# Refining a minibinder against RecX, variant by variant

The surface covered by this binder was a largely helical face of the regulatory protein RecX from a Saprospiraceae bacterium. Alanine, isoleucine and leucine side chains offered nonpolar patches there, with lysines and glutamines among them. The binder was a 63-residue minibinder with three helices.

Target sequence, possibly a single domain of the protein: MYLSKENLILKLRHYCAYQDRCQSEVEQKLRKLGADEEMEGEVILHLLQEGFLNEERFAKSYARGKFRHLQWGRIKIRAGLQAKKVSEPLLKIAMMEIDENEYRQTLHQLLERDMEHYGDKSKVIQHLLAKGFEYELILESMKTM

Starting binder sequence: VKKDDDDDDEEDTKLFARALKAKDDKEFRRELKKIRKRFGFTKEQYKALVNGFKKYRKMVKAQ

Predicted complex (target, then binder):
Amino acid sequence: MYLSKENLILKLRHYCAYQDRCQSEVEQKLRKLGADEEMEGEVILHLLQEGFLNEERFAKSYARGKFRHLQWGRIKIRAGLQAKKVSEPLLKIAMMEIDENEYRQTLHQLLERDMEHYGDKSKVIQHLLAKGFEYELILESMKTM
Amino acid sequence: VKKDDDDDDEEDTKLFARALKAKDDKEFRRELKKIRKRFGFTKEQYKALVNGFKKYRKMVKAQ
Repeated sequence: MYLSKENLILKLRHYCAYQDRCQSEVEQKLRKLGADEEMEGEVILHLLQEGFLNEERFAKSYARGKFRHLQWGRIKIRAGLQAKKVSEPLLKIAMMEIDENEYRQTLHQLLERDMEHYGDKSKVIQHLLAKGFEYELILESMKTM
Repeated sequence: VKKDDDDDDEEDTKLFARALKAKDDKEFRRELKKIRKRFGFTKEQYKALVNGFKKYRKMVKAQ
């Protein structure tokens, strides 16, 4: 153990304050700092009690942020939350943060922009699939161009 | 300084793109296995992803 519990708490407060973190990210950070399982649990409990760590807040913020700032589709957002070990109930709650009408409007705008840029329907569909948009929605959106 | 999340985001997009660009079904299945392992999809989530990717690849092959 390189750091005391108090020093770990201080470092992890900063880590969480910089941006919302999920528990799996905090666990990974603590392991990098040399915490054993007992110390890890104690620090995480403290962060939860203080509100620095909140899995639901993280999941909602992740879904909104990836959608609004990186314009990811739901398949990729869902995949990212799954990889961060967010529970299925919280994953469902987080995905509800993405308004269906806003989602479809964003997809349509991206589709128009990508068609202008690539000029190739296949490349546009590939690009939007790679961003995690649903194939059927992409095709539906293309019909309204 | 870039955060670790930004690096993962770019690599995850590349992983999806590699499956979509796969030259044959063998490479496609290999890339999909990496995606499933990376994200830990449920059976239903994985099937939905694969179905969409397969439809795209069939469309491209058919011109």

The binder's first helix ran from target K66 and W72, past K76, to Q126, L129 and A130. Its second helix met target A79 and A83, and its third lay along target S122, I125 and Y135.

All structures and binding effects described here were computed, and none of these binders was made or tested. Each variant was built on the running best, initially the starting binder, and compared with it.

## Variant 1

Two changes came together: K to F at position 3 and F to W at position 16. Binder K3, in a loop, had no steady partner, while F16, in the first helix, rested against target K76 and A130. With this pair, the predicted association with the target seemed to improve, and the variant became the running best.

F3 met target Q19, and W16 added target I75, A79 and G132 to the old partners. Binder D4, D5 and F39 gained contacts with target Q19, K66 and G80, respectively, while T13 lost its hydrogen bond to target K76. The larger indole ring may have covered more nonpolar surface, but neither change could be credited alone.

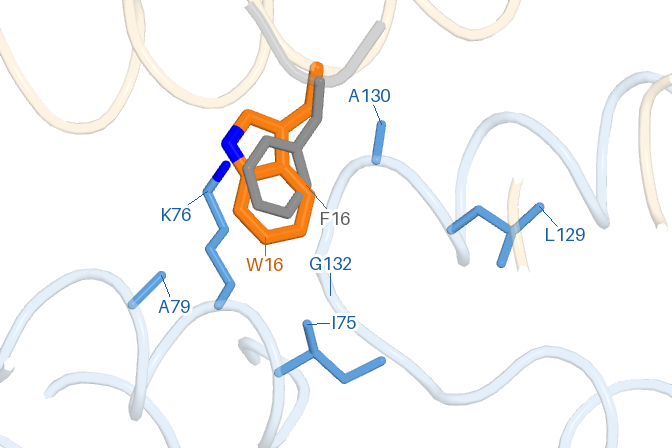
F to W at position 16, with the old side chain in gray, the new one in orange and target I75, K76, A79, L129, A130 and G132 in blue. Here and below, any dashes link polar atoms that lie close in one sampled model; the text goes by what most predictions agree on, which may be fewer bonds.

## Variant 2

The change was R to E at position 38, in the second helix, where arginine had only grazed target A83. The binder was now predicted to bind far less readily, and the change was dropped.

No reliable placement on the target emerged. Reversing the charge may have disturbed the binder's own helices or its electrostatic fit, but the faint original contact did not explain so large a loss.

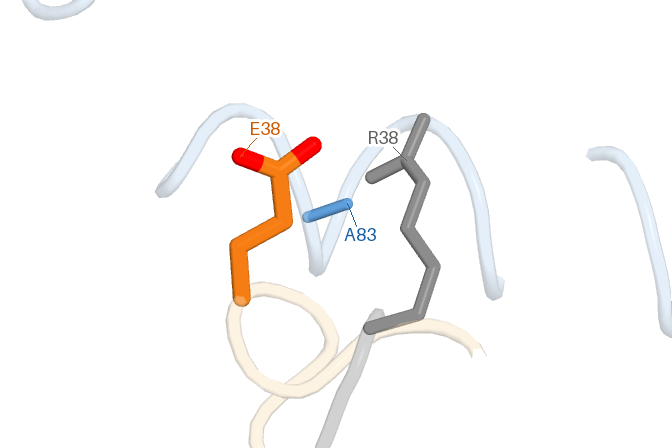
R to E at position 38 beside target A83, with the variant laid onto the earlier design's pose.

## Variant 3

F to S at position 39 replaced a second-helix ring that lay against target A79 and G80. Under this change, the computed affinity moved downward, so F39 stayed.

Serine still touched target A79 and made a backbone-to-backbone hydrogen bond with A83, but no longer covered G80. Binder W16 also lost target A79, and Y56 its hydrogen bond to target Q126. Alanine and glycine leave a flat patch on a helix, which a broad ring probably covered better than a small polar group.

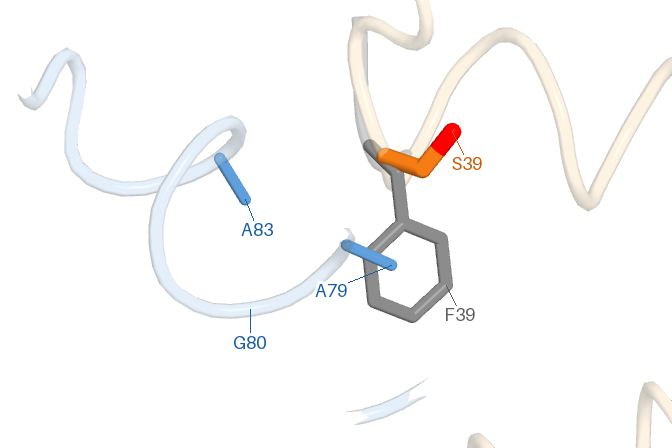
F to S at position 39, with target A79, G80 and A83.

## Variant 4

D to N at position 12 altered a first-helix residue joined to target K76 by a backbone hydrogen bond. Following this change, modelled binding was greatly reduced, and the running best stood.

The variant could not be positioned with confidence. Asparagine is close to aspartate in shape but uncharged, so negative charge near the target lysine may have mattered. The backbone bond alone did not account for the result.

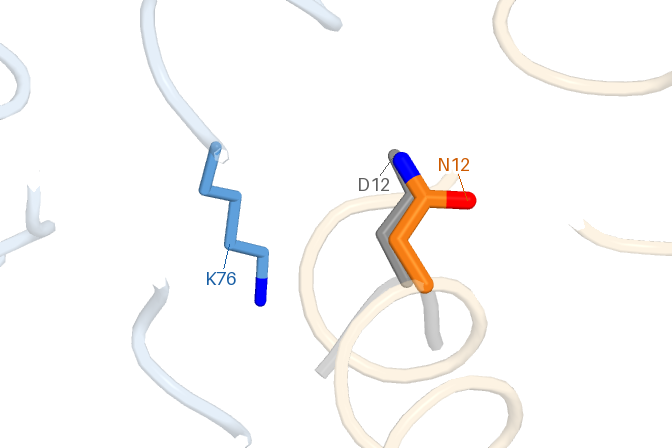
D to N at position 12, with target K76.

## Variant 5

This variant combined K to R at position 2 with Y to K at position 56. Binder K2 had a backbone hydrogen bond to target Y18. Y56, in the third helix, nestled among target S122, I125, Q126, L129 and Y135, hydrogen bonding to Q126 and the S122 backbone. Upon these changes, the complex was predicted to form far less readily, and neither was kept.

No dependable bound arrangement was found. Losing the tyrosine was the likelier cause, since lysine would put a charge where a ring had covered nonpolar surface, but the changes were not separated.

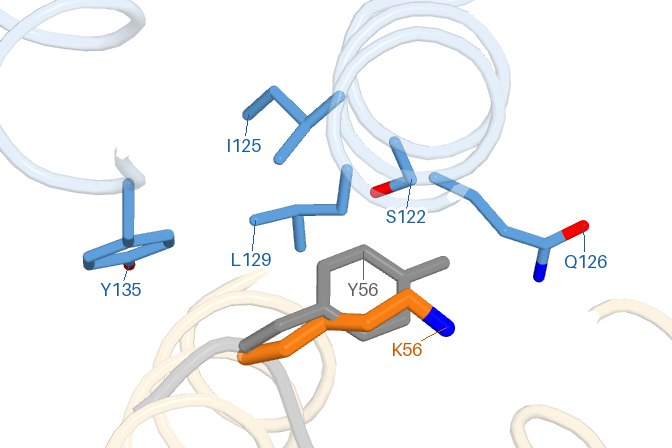
Y to K at position 56, overlaid on the earlier design's pose, with target S122, I125, Q126, L129 and Y135.

## Variant 6

F to L at position 39 exchanged the ring over target A79 and G80 for a branched side chain. With leucine there, the modelled association seemed to deteriorate sharply, and F39 was retained.

The binder's position became uncertain. Since both serine and leucine fell short, the patch appeared to prefer a flat aromatic face to nonpolar character alone. Why leucine fared worse than serine was unclear.

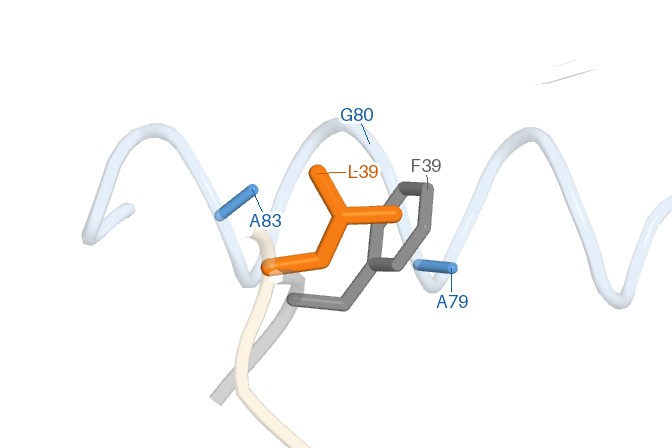
F to L at position 39, overlaid on the earlier design's pose, with target A79, G80 and A83.

## Variant 7

A to V at position 48 enlarged a third-helix residue that had no lasting contact with the target. Carrying valine, the binder was expected to bind more readily, and it became the running best.

V48 just reached target I75. Its extra methyl groups plausibly filled a little space beside that nonpolar side chain, though the contact was light.

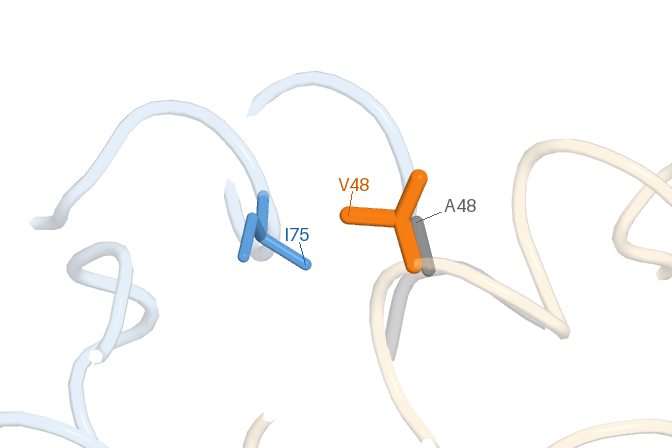
A to V at position 48, with target I75.

## Variant 8

F to M at position 3 replaced the loop ring that leaned on target Q19. Under this change, the predicted affinity hardly moved, and the running best kept F3.

Methionine lay against the same glutamine, suggesting that this contact did not require an aromatic ring.

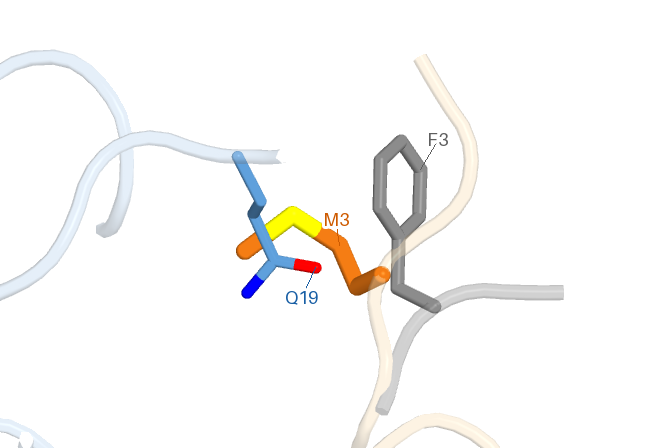
F to M at position 3, with target Q19.

## Variant 9

F to M at position 41 fell in the loop between the second and third helices, where phenylalanine sat against target A79. Following this change, computed binding was enhanced, and the variant became the running best.

M41 only brushed target A79 and Q82. Elsewhere, binder T13 regained its hydrogen bond to target K76, Q45 settled against target Q82, and F53 met target L129. The backbone hydrogen bonds from binder K2 to target Y18 and from D12 to target K76 disappeared. The flexible methionine may have helped indirectly, by letting the neighboring helices seat better.

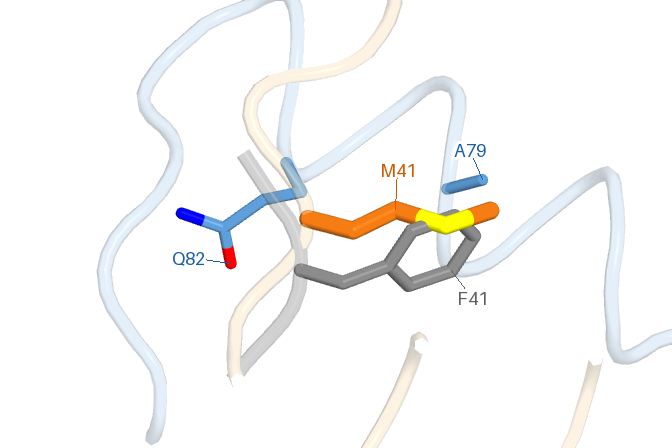
F to M at position 41, with target A79 and Q82.

## Variant 10

K to E at position 21 reversed the charge of a first-helix residue lying against target Q126. Upon this change, the modelled complex formed about as readily, and K21 stayed.

Glutamate kept only a glancing contact with Q126. Because that partner is neutral, the sign of the charge probably mattered little.

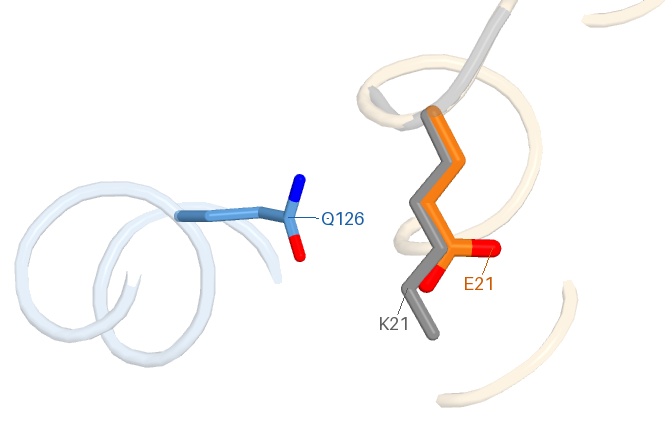
K to E at position 21, with target Q126.

## Variant 11

K to N at position 21 put a short amide in place of the same lysine beside target Q126. With asparagine, the predicted association seemed to hold, leaving the running best unchanged.

N21 formed a hydrogen bond to Q126. An exposed hydrogen bond largely replaces bonds to water, which may be why it brought no clear gain.

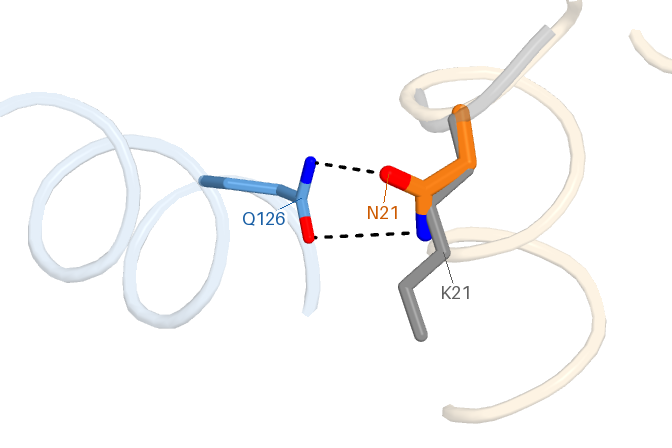
K to N at position 21, with target Q126.

## Variant 12

T to V at position 13 affected a first-helix residue that hydrogen bonded to target K76 and touched A130. The binder was predicted to bind much as before, and the change was not adopted.

Valine, similar in shape but lacking the hydroxyl, kept the A130 contact and lost the bond. Binder D12 regained its backbone hydrogen bond to target K76, perhaps compensating.

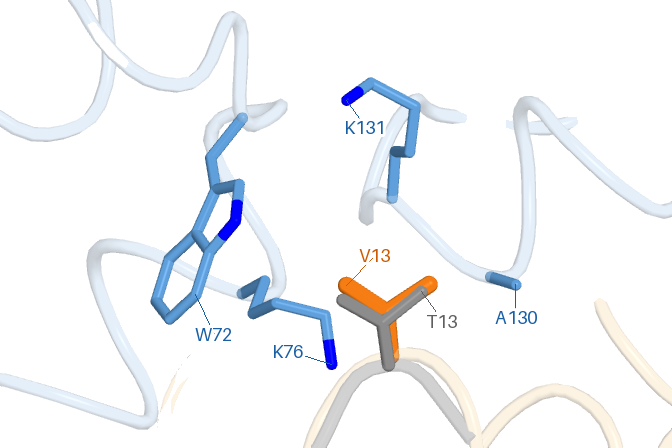
T to V at position 13, with target W72, K76, A130 and K131.

## Variant 13

F to V at position 3 shortened a side chain that by then rested on target Y18. Under this change, the computed affinity stayed about level, and F3 remained.

Valine made no persistent contact with the target. Together with the methionine result, this suggested that the side chain here contributed little.

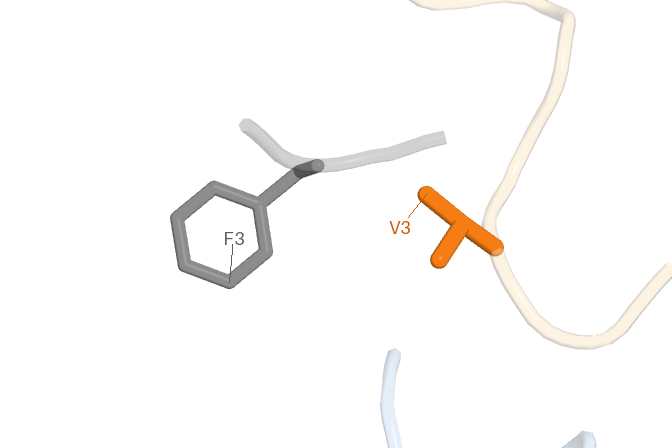
F to V at position 3, with the old binder laid onto the new pose and no target residue close enough to draw.

## Variant 14

Two third-helix changes were paired: L to K at position 49 and Y to V at position 56. Binder L49 had skimmed target I75, while Y56 filled its site among target S122, I125, Q126, L129 and Y135. Following these changes, predicted binding was severely reduced, and both were discarded.

The variant had no trustworthy placement. Valine lacks tyrosine's reach and hydroxyl, and a lysine at position 49 could have disrupted nonpolar packing. Both variants that replaced Y56 fared badly, but each carried a second change, so the tyrosine's importance remained an inference.

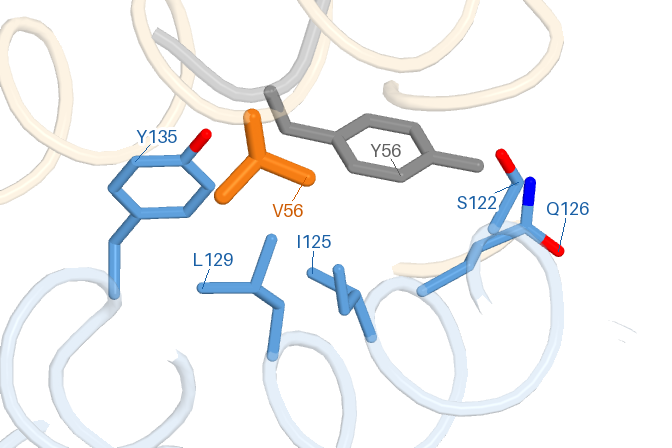
Y to V at position 56, overlaid on the earlier design's pose, with target S122, I125, Q126, L129 and Y135.

## Variant 15

K to M at position 55 replaced a third-helix lysine that lay along target Y135 and formed a salt bridge with E136. Upon this change, the complex was expected to form about as readily, and K55 was retained.

Methionine preserved the Y135 contact without the salt bridge. The charge pair therefore seemed dispensable, at least when a long side chain still covered the ring.

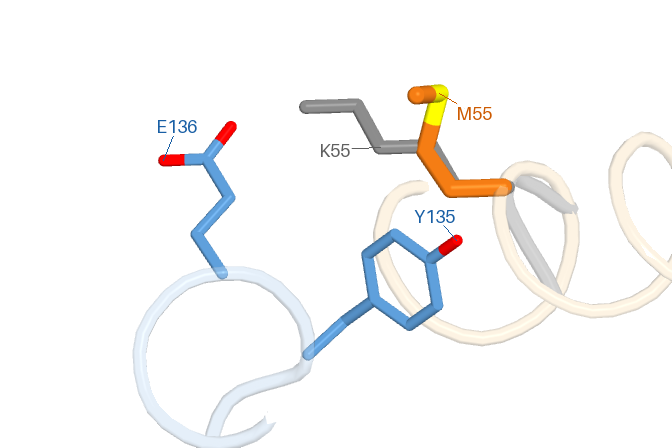
K to M at position 55, with target Y135 and E136.

## Variant 16

K to H at position 2 came with G to A at position 52. Binder K2 had lightly touched target Y18, and G52, in the third helix, had just reached target L129 and Y135. With both changes, the modelled association seemed to hold, and neither was carried forward.

H2 grazed target Q19, A52 added a faint contact with target I75, and binder W16 lost target G132. These small shifts may have been unimportant or may have offset one another.

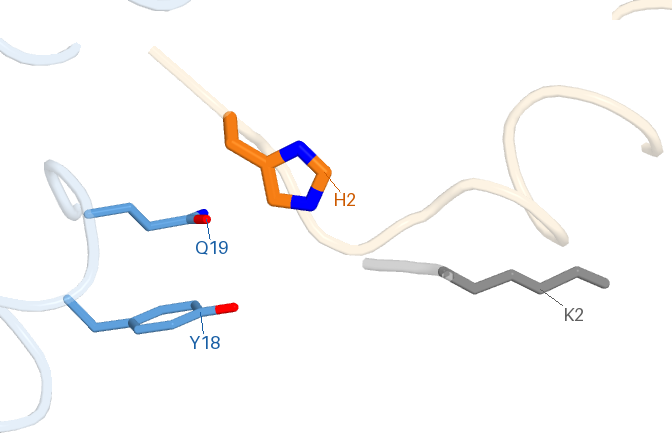
K to H at position 2 near target Y18 and Q19, with the old binder laid onto the new pose.

## Variant 17

L to M at position 20 altered a first-helix residue seated against target Q126, L129 and A130. The binder was now predicted to bind less readily, so L20 stayed.

Methionine kept those partners and added a backbone hydrogen bond to Q126. Binder K2 regained its bond to target Y18, while K21 lost target Q126. These contacts did not clearly explain the decline. Branched leucine may have fitted more snugly, with less flexibility to lose on binding.

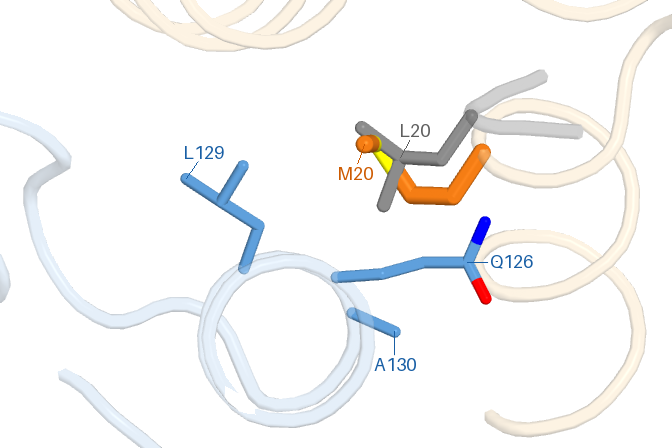
L to M at position 20, with target Q126, L129 and A130.

## Variant 18

F to A at position 53 removed a third-helix ring that pressed on target L129. Under this change, the modelled affinity moved downward, and the running best kept F53.

Alanine had no steady target partner, and binder Y56 lost its packing against target S122. The ring probably both covered the leucine and helped hold the nearby tyrosine in place.

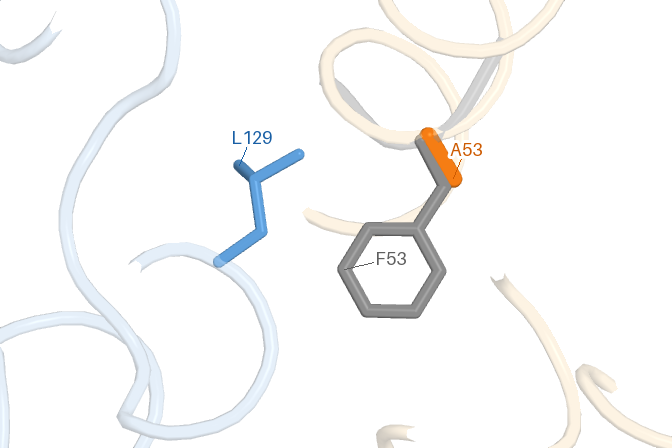
F to A at position 53, with target L129.

## Variant 19

W to F at position 16 restored the starting residue where tryptophan touched target I75, K76, A130 and G132. Following this change, predicted binding was essentially unaltered, and W16 stayed.

Phenylalanine kept only target K76 and A130, which apparently sufficed in this background. Since position 3 had also tolerated replacement, the source of the first variant's gain remained unresolved.

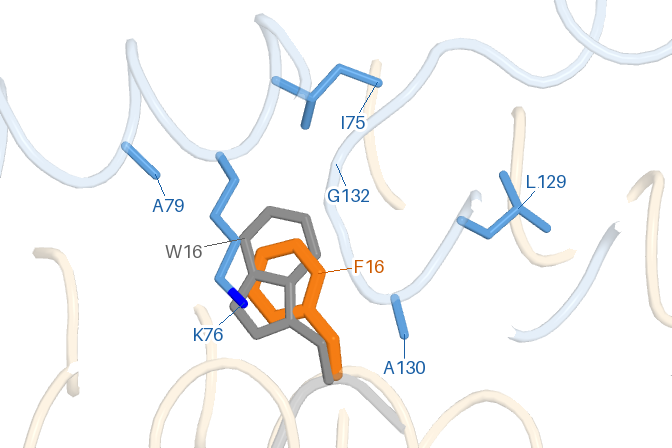
W to F at position 16, with target I75, K76, A79, L129, A130 and G132.

## The overall best and what the target favored

The overall best was variant 9, with this sequence: VKFDDDDDDEEDTKLWARALKAKDDKEFRRELKKIRKRFGMTKEQYKVLVNGFKKYRKMVKAQ

It carried K to F at position 3, F to W at position 16, F to M at position 41 and A to V at position 48. Its predicted binding was far better than the starting binder's, and its interface was modelled with confidence.

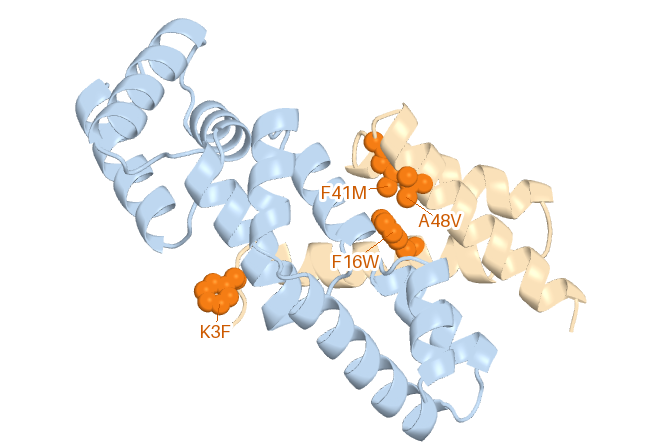
The whole final complex, with the target in pale blue, the binder in pale orange and the side chains that differ from the start as orange spheres.

The predictions favored close nonpolar cover of the target's helices. That meant aromatic F39 over target A79 and G80, leucine at position 20 against target L129 and A130, and the F53 ring on target L129. Y56 probably anchored the site between target S122 and Y135. Valine at position 48 and flexible methionine at position 41 were preferred to the starting residues, and either aromatic ring tried at position 16 served.

Binder positions 3, 13, 21 and 55 tolerated the replacements tried, and gaining or losing a polar contact there made little predicted difference. Acidic D4, D5 and D9 paired with target R21 and K66, although they were never varied. The predictions argued against neutralizing D12, reversing the charge of R38, exchanging L20 for methionine, or giving up the rings at positions 39, 53 and, most likely, 56.